# A minibinder against a Mor transcription activator domain

A tyrosine stands on a β-strand of the target, a Mor transcription activator domain-containing protein from *Crocosphaera watsonii*. Beyond it runs a loop of mostly polar residues, leading to a helix that carries a phenylalanine. A 63-residue helical minibinder is modelled against this surface.

Target sequence: MDIWDKVDFNLFPSTLQELACHVGEDGMRALARDYRGQRIYVPKSRLENHFLLNTLSKEALIDWSQAQGGLYFHVPLCKSVLDERRNSEIKEKRASGWSFCDLMSHFNLSRATLQLIVN

Starting binder: QSEEEEEAIEDLFYSFEHWLHFNGLSLSSEDIRSFARRYYAEESSEDADLDEEFRLAYEEMQQ

Predicted complex (target, then binder):
Amino acid sequence: MDIWDKVDFNLFPSTLQELACHVGEDGMRALARDYRGQRIYVPKSRLENHFLLNTLSKEALIDWSQAQGGLYFHVPLCKSVLDERRNSEIKEKRASGWSFCDLMSHFNLSRATLQLIVN
Amino acid sequence: QSEEEEEAIEDLFYSFEHWLHFNGLSLSSEDIRSFARRYYAEESSEDADLDEEFRLAYEEMQQ
């Protein structure tokens, strides 16, 4: 299961939470996964075989086009989601027996930072 | 109508521009618009795979 499918909806930036009203929560998560940090043109037509269907369902793209066709949407970087993924992985590895030395090397983080995350 | 044609061509223009950016490619606005007008005039099926059509168009412009 991809972190983008698992993370709490409330960790996404507000602009993405609002986008879910048009493309659905699954569509929003897929856009964050595939397009974070990028700008998307929302097409008005030729939706049936559009390249955005590699990420969105046909229904989601149709709904998005009806609501915002002809506009650009900027997908934020989603730093809070990425930090939550990293921190969850750190906690799991620590609980499974990883030393702080191993964690520092693997994640490229200070001991102080790691102690804040796991404690 | 003329307005509807212009809107459809503009939609193709921005869709191709977006596809180029997504793939790390670029073309002049003149070339993108030339493609959009030609593609609209030739009007293939709404079933056309835009990823493939845009890739072929870009490759042709590089020759």

The tyrosine is the target's Tyr41, the loop includes Pro43 to Arg46, Asn49 and His50, and the phenylalanine is Phe51. The binder lays its first helix across Tyr41 and Phe51, while its second helix, third helix and the loop between them meet the target's loop.

All structures and outcomes described here are computational predictions, not experimental measurements. Each mutant is compared with the parent sequence, meaning the best design up to that point.

## Tyr39 to Phe, Glu46 to Ile

Changing Tyr39 to Phe and Glu46 to Ile leaves the ranking about level. In the binder's second helix, Phe39 rests against the target's Arg46 as tyrosine does, so the hydroxyl seems dispensable. In the loop, Ile46 trades contact with Arg46 for the target's Glu48, and the binder's Ser45 gains a backbone hydrogen bond to Arg46. Neither change is kept.

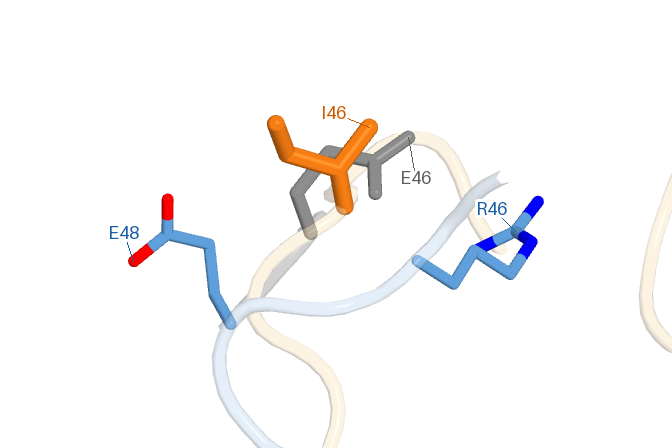
Glu46 to Ile near the target's Arg46 and Glu48, with the old side chain gray, the new one orange and target residues blue. The close-ups each come from a single predicted structure, whose polar contacts are dashed; a bond that most other predictions lack is treated as absent in the text.

## Asp47 to Ala

With Asp47 changed to Ala, computed binding is essentially unchanged. This binder loop residue hydrogen-bonds to the target's Asn49 through its backbone, which alanine does equally well. The parent sequence stays.

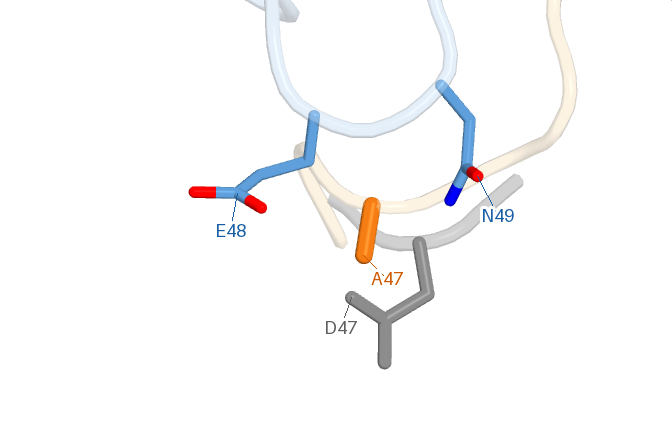
Asp47 to Ala beside the target's Glu48 and Asn49.

## Phe22 to Met, Asp49 to Asn, Asp51 to Arg

The mutant combining Phe22 to Met, Asp49 to Asn and Asp51 to Arg ranks lower. In the parent sequence, Phe22 of the first helix leans on the target's Tyr35, while the aspartates only graze the target's Asn49 and Phe51. The mutant has no reliable placement, so the lost ring cannot be separated from the shift in charge.

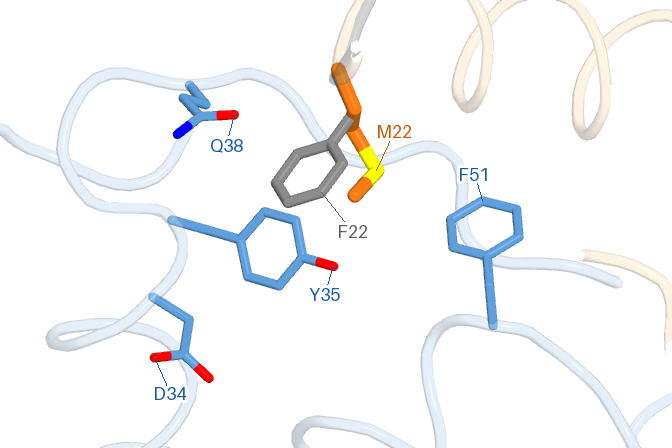
Phe22 to Met among the target's Asp34, Tyr35, Gln38 and Phe51.

## Asp49 to Leu

Asp49 to Leu is disfavored by the calculation, and the binder's position becomes uncertain. The slight contact of this loop residue with the target's Asn49 does not explain the result. An aspartate just before a helix can stabilize its first turn, a role leucine could not fill.

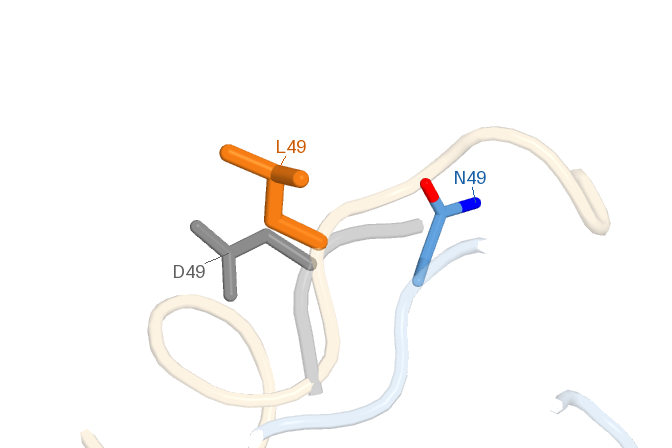
The binder's Asp49 to Leu beside the target's Asn49.

## Asp11 to Glu

Computed binding goes down when Asp11 becomes Glu. From the first helix, Asp11 hydrogen-bonds to the target's Tyr41 and Ser45 and to the backbone of Lys44 and Ser45, while nestling against Tyr41 and Lys44. Glutamate keeps the charge, yet yields no dependable complex. Its extra methylene probably carries the carboxylate past these closely spaced donors.

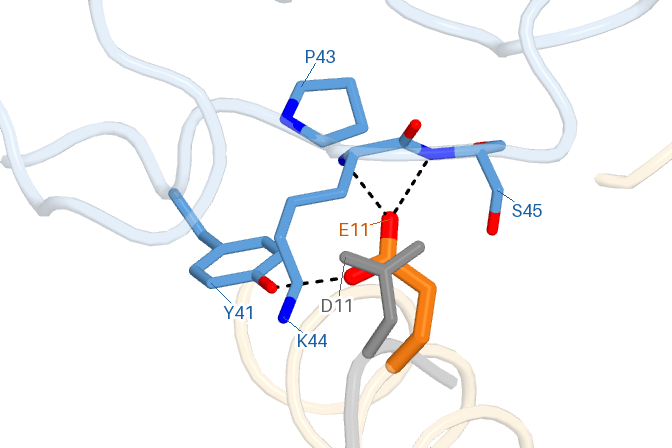
Asp11 to Glu near the target's Tyr41, Pro43, Lys44 and Ser45.

## Leu12 to Arg, Tyr39 to Phe

Leu12 to Arg together with Tyr39 to Phe ranks worse. Both original residues lie against the target's Arg46, and the model cannot settle the mutant in place. Since Phe39 is tolerated in an earlier mutant, suspicion falls on Arg12, which would bring one positive charge up to another.

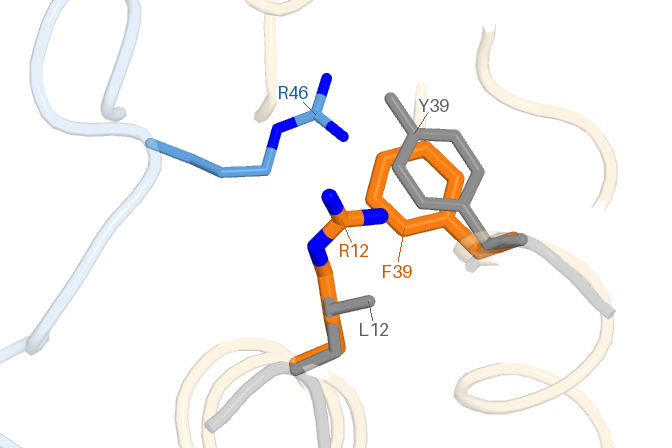
Leu12 to Arg and Tyr39 to Phe around the target's Arg46.

## Trp19 to Asp, Tyr40 to Glu

A binder carrying Trp19 to Asp and Tyr40 to Glu is less likely to bind, by the model. Trp19 in the first helix covers the target's Phe51, whereas Tyr40 in the second makes no lasting target contact. The mutant's orientation is unresolved. A carboxylate is a poor partner for a phenyl ring, though losing two aromatics may also unsettle the binder's fold.

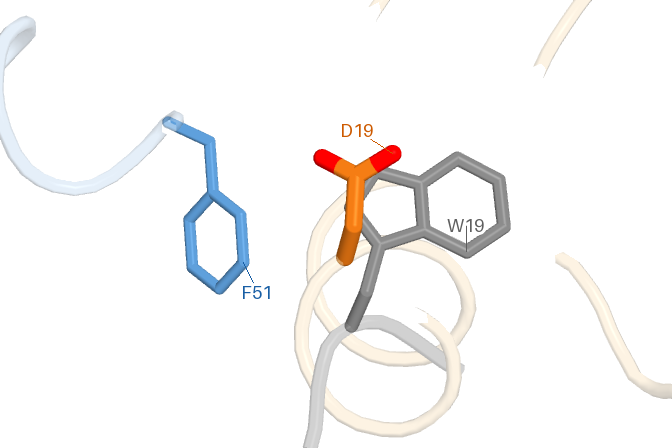
Trp19 to Asp beside the target's Phe51.

## Ser15 to Asn, Glu17 to Gln

The calculation disfavors Ser15 to Asn paired with Glu17 to Gln, both in the first helix. Ser15 sits at the edge of contact with the target's Tyr41, Pro43, His50 and Phe51, and Glu17 hydrogen-bonds to its Tyr72. No trustworthy complex emerges. Asparagine may be too polar for that ring-lined space, or glutamine may be a weaker acceptor.

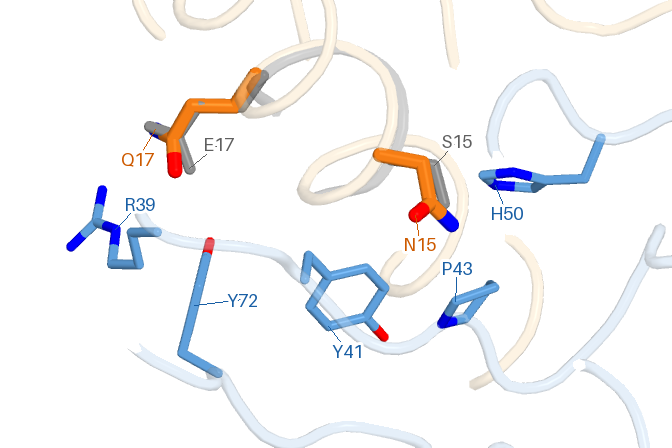
Ser15 to Asn and Glu17 to Gln, laid onto the parent's pose near the target's Tyr41, Pro43, His50 and Tyr72.

## Ser15 to Glu, His21 to Asn, Glu46 to Ile

Ser15 to Glu, His21 to Asn and Glu46 to Ile together rank lower, and the docking is ill defined. His21 has no persistent target partner, and Ile46 has already appeared in a neutral mutant. A charge buried beside the target's Tyr41 and Pro43 makes Glu15 a plausible cause, though it is not tested alone.

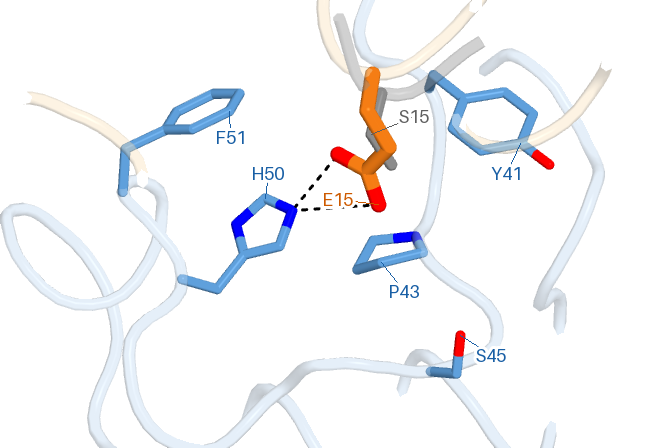
Ser15 to Glu among the target's Tyr41, Pro43, His50 and Phe51.

## Ser15 to Trp, His21 to Tyr, Glu46 to Tyr

With Ser15 to Trp, His21 to Tyr and Glu46 to Tyr, computed binding falls. The model finds no firm arrangement for this mutant. A rigid indole may overfill the space around Ser15, and the binder also loses the glutamate next to the target's Arg46.

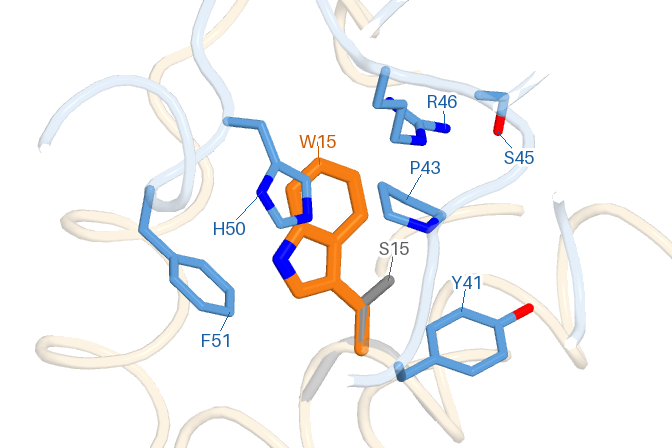
Ser15 to Trp, laid onto the parent's pose near the target's Tyr41, Pro43, Arg46 and Phe51.

## Glu17 to Arg, Glu46 to Ile, Phe54 to Leu

The combination of Glu17 to Arg, Glu46 to Ile and Phe54 to Leu ranks worse. It removes the carboxylates that meet the target's Tyr72 and Arg46, and shrinks the third-helix side chain resting on Phe51. With the complex uncertain, no single change can be blamed.

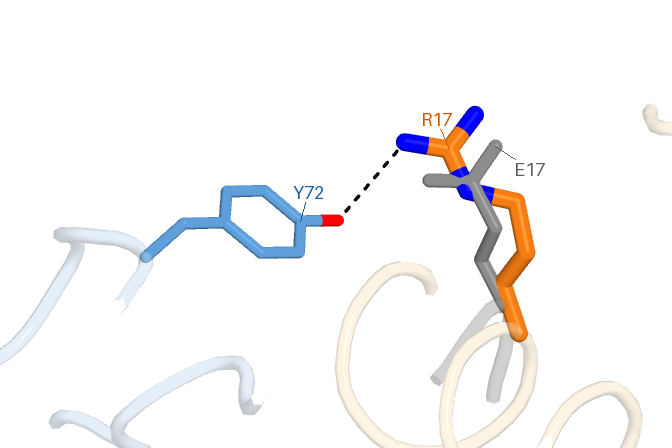
Glu17 to Arg beside the target's Tyr72.

## Ser15 to Met

Ser15 to Met ranks higher and becomes the parent sequence. Where serine scarcely reaches the target, methionine lies against its Tyr41, Pro43 and Arg46. The binder's Asp47 also gains contact with the target's Glu48. A flexible, nonpolar chain appears to fit this space, which would account for the poorer showing of the mutants with polar Asn, charged Glu or bulky Trp here.

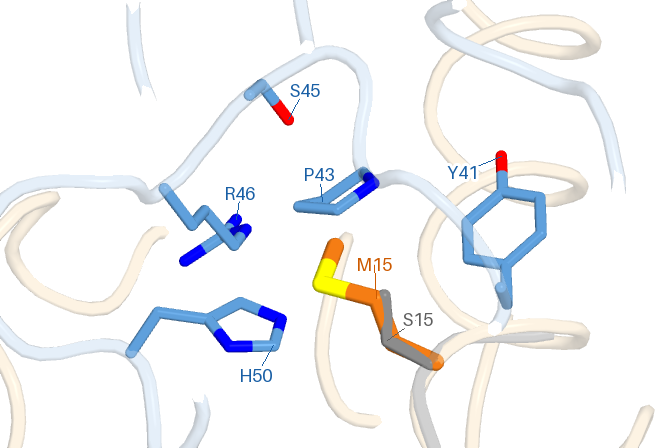
Ser15 to Met among the target's Tyr41, Pro43, Arg46 and His50.

## Tyr14 to Lys

Computed binding drops sharply with Tyr14 to Lys. In the first helix, Tyr14 lies against the target's Tyr41 and Tyr72, and the mutant cannot be placed with any assurance. In this parent sequence, the ring's broad surface apparently helps seat the binder.

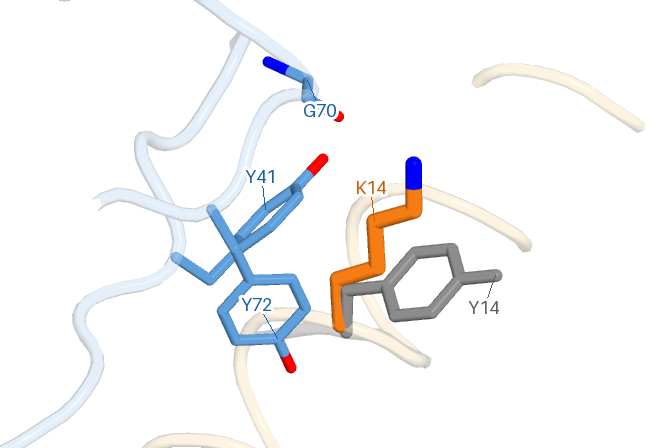
Tyr14 to Lys, laid onto the parent's pose near the target's Tyr41, Gly70 and Tyr72.

## Phe22 to Leu, Tyr39 to Leu

Phe22 to Leu with Tyr39 to Leu is strongly favored by the calculation, and both are carried forward. Phe22 touches the target's Tyr35 and Gln38, whereas Leu22 bridges Tyr35 and Phe51. Leu39 keeps the contact with the target's Arg46.

Elsewhere, the binder's Leu50 reaches Phe51 and its Glu53 forms a salt bridge with Arg46. Its Glu46 loses a hydrogen bond to the backbone of Arg46, and its Asp47 leaves Glu48. The smaller side chains may let the helices close around the ring of Phe51, but the credit belongs to the pair.

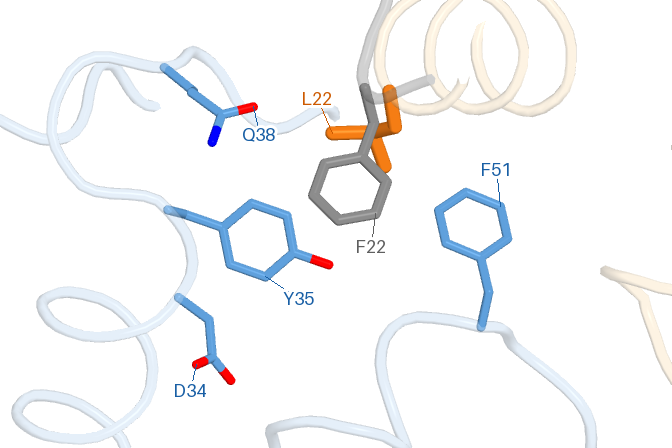
Phe22 to Leu among the target's Asp34, Tyr35, Gln38 and Phe51.

## Ser45 to Arg

Changing the binder's Ser45 to Arg makes little difference to the ranking. Serine at this loop position has no steady partner, and arginine merely brushes the target's Arg46, probably spending most of its length in solvent. The change is not kept.

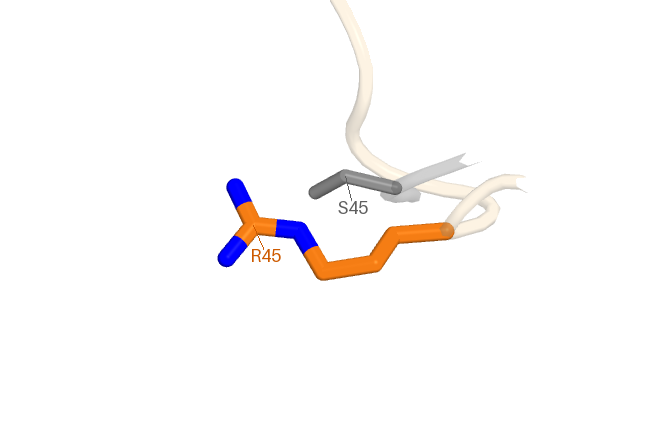
Ser45 to Arg in the binder's loop, with no target residue close enough to be drawn.

## Asp11 to Lys, Leu12 to Ile, Glu46 to Ser

The mutant with Asp11 to Lys, Leu12 to Ile and Glu46 to Ser ranks far lower, and its placement is unreliable. Leu12 touches the target's Arg46, and Glu46 now bonds to Asn49 through its backbone, as serine also could. Lys11 is the likeliest cause, since it cannot accept aspartate's hydrogen bonds and brings a positive charge toward the target's Lys44.

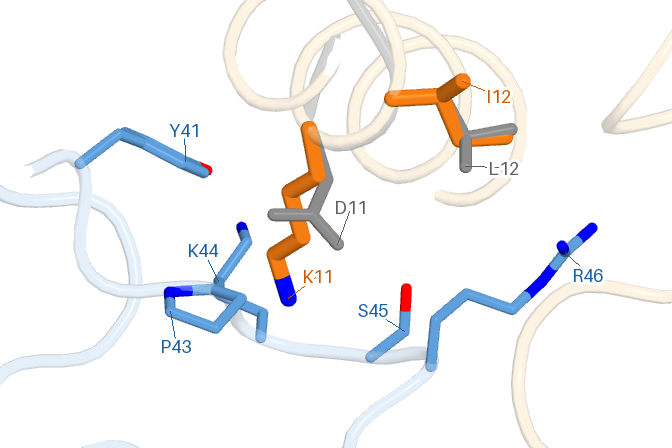
Asp11 to Lys and Leu12 to Ile, laid onto the parent's pose near the target's Tyr41, Lys44, Ser45 and Arg46.

## Asp11 to Leu, Leu22 to Arg, Ala48 to Lys

Asp11 to Leu, Leu22 to Arg and Ala48 to Lys make the design much less likely to bind, by the model. Leu11 offers no side-chain acceptor to the target's Tyr41 and Ser45, and Arg22 would put a charge between Tyr35 and Phe51. Ala48, in the loop, only skims the target's Asn49. No settled complex is available to tell these effects apart.

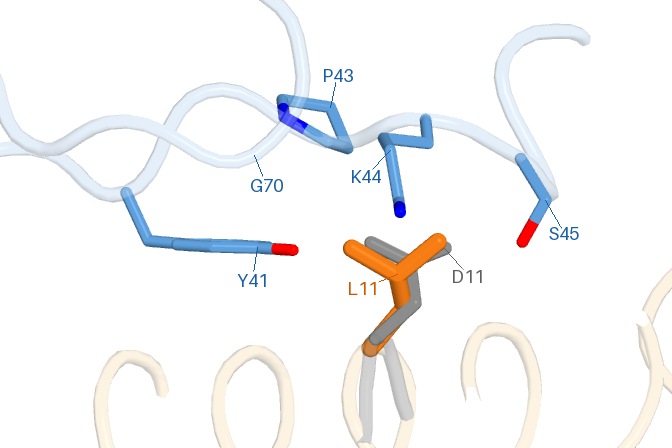
Asp11 to Leu, laid onto the parent's pose near the target's Tyr41, Pro43, Lys44 and Ser45.

## Tyr14 to Lys, Phe35 to Val, Ser45 to Gly

With Tyr14 to Lys, Phe35 to Val and Ser45 to Gly, computed binding goes up, and all three are kept. Lys14 retains tyrosine's contacts with the target's Tyr41 and Tyr72, presumably through its methylenes. Gly45 gains a backbone hydrogen bond to the target's Arg46, perhaps because the loop bends more freely. Position 35 in the second helix has no regular target contact before or after. The binder's Glu17 loses its bond to Tyr72, and Leu39 parts from Arg46.

Lys14 alone ranks far worse in an earlier parent sequence, so its effect seems to depend on the companion changes or on the leucines adopted since. The contacts do not say which.

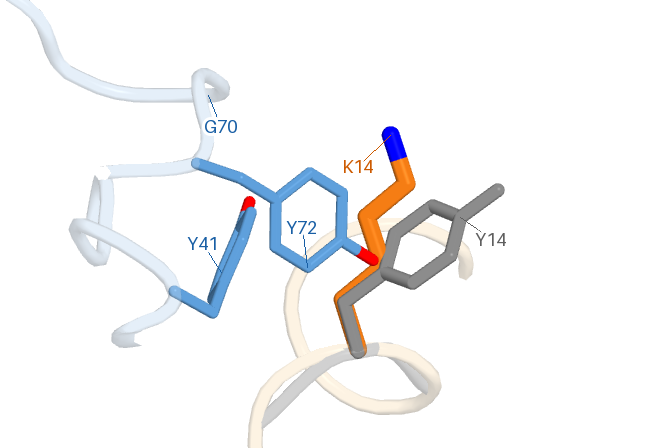
Tyr14 to Lys beside the target's Tyr41, Gly70 and Tyr72.

## What the target asks of a binder

The best design carries Lys14, Met15, Leu22, Val35, Leu39 and Gly45. It ranks far above the starting binder, and its interface is predicted with confidence.

Final binder: QSEEEEEAIEDLFKMFEHWLHLNGLSLSSEDIRSVARRLYAEESGEDADLDEEFRLAYEEMQQ

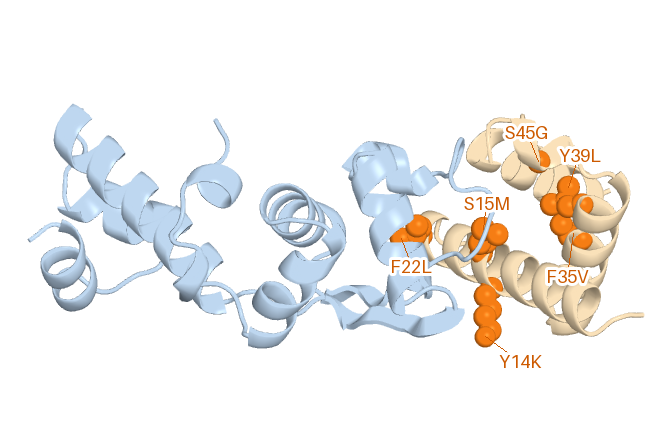
The final complex, with the target pale blue, the binder pale orange and side chains that differ from the start as orange spheres.

The predictions favor aspartate at binder position 11, bonded to the target's Tyr41 and the Lys44–Ser45 turn. Every mutant that replaces it ranks lower, even with glutamate alone. At position 15 they favor a flexible, nonpolar chain such as methionine against Tyr41, Pro43 and Arg46. Position 14 lies across Tyr41 and Tyr72, with lysine tolerated in only one of the two settings tried.

Around the target's Phe51, the favored surface is largely hydrophobic, formed by the binder's Trp19, Leu22, Leu50 and Phe54. His18 joins them and also hydrogen-bonds to the backbone of the target's Arg39, although it is never varied. Leu12 supplies a nonpolar neighbor for Arg46. Binder residues 45 to 47 and 50 hold the target's Arg46 and Asn49 through backbone hydrogen bonds, which appears to leave some freedom of side chain at 45 to 47.

The calculations argue against leucine at binder position 49 and, less directly because other changes accompany them, against charges at 12, 15, 19 or 22 and a bulky ring at 15.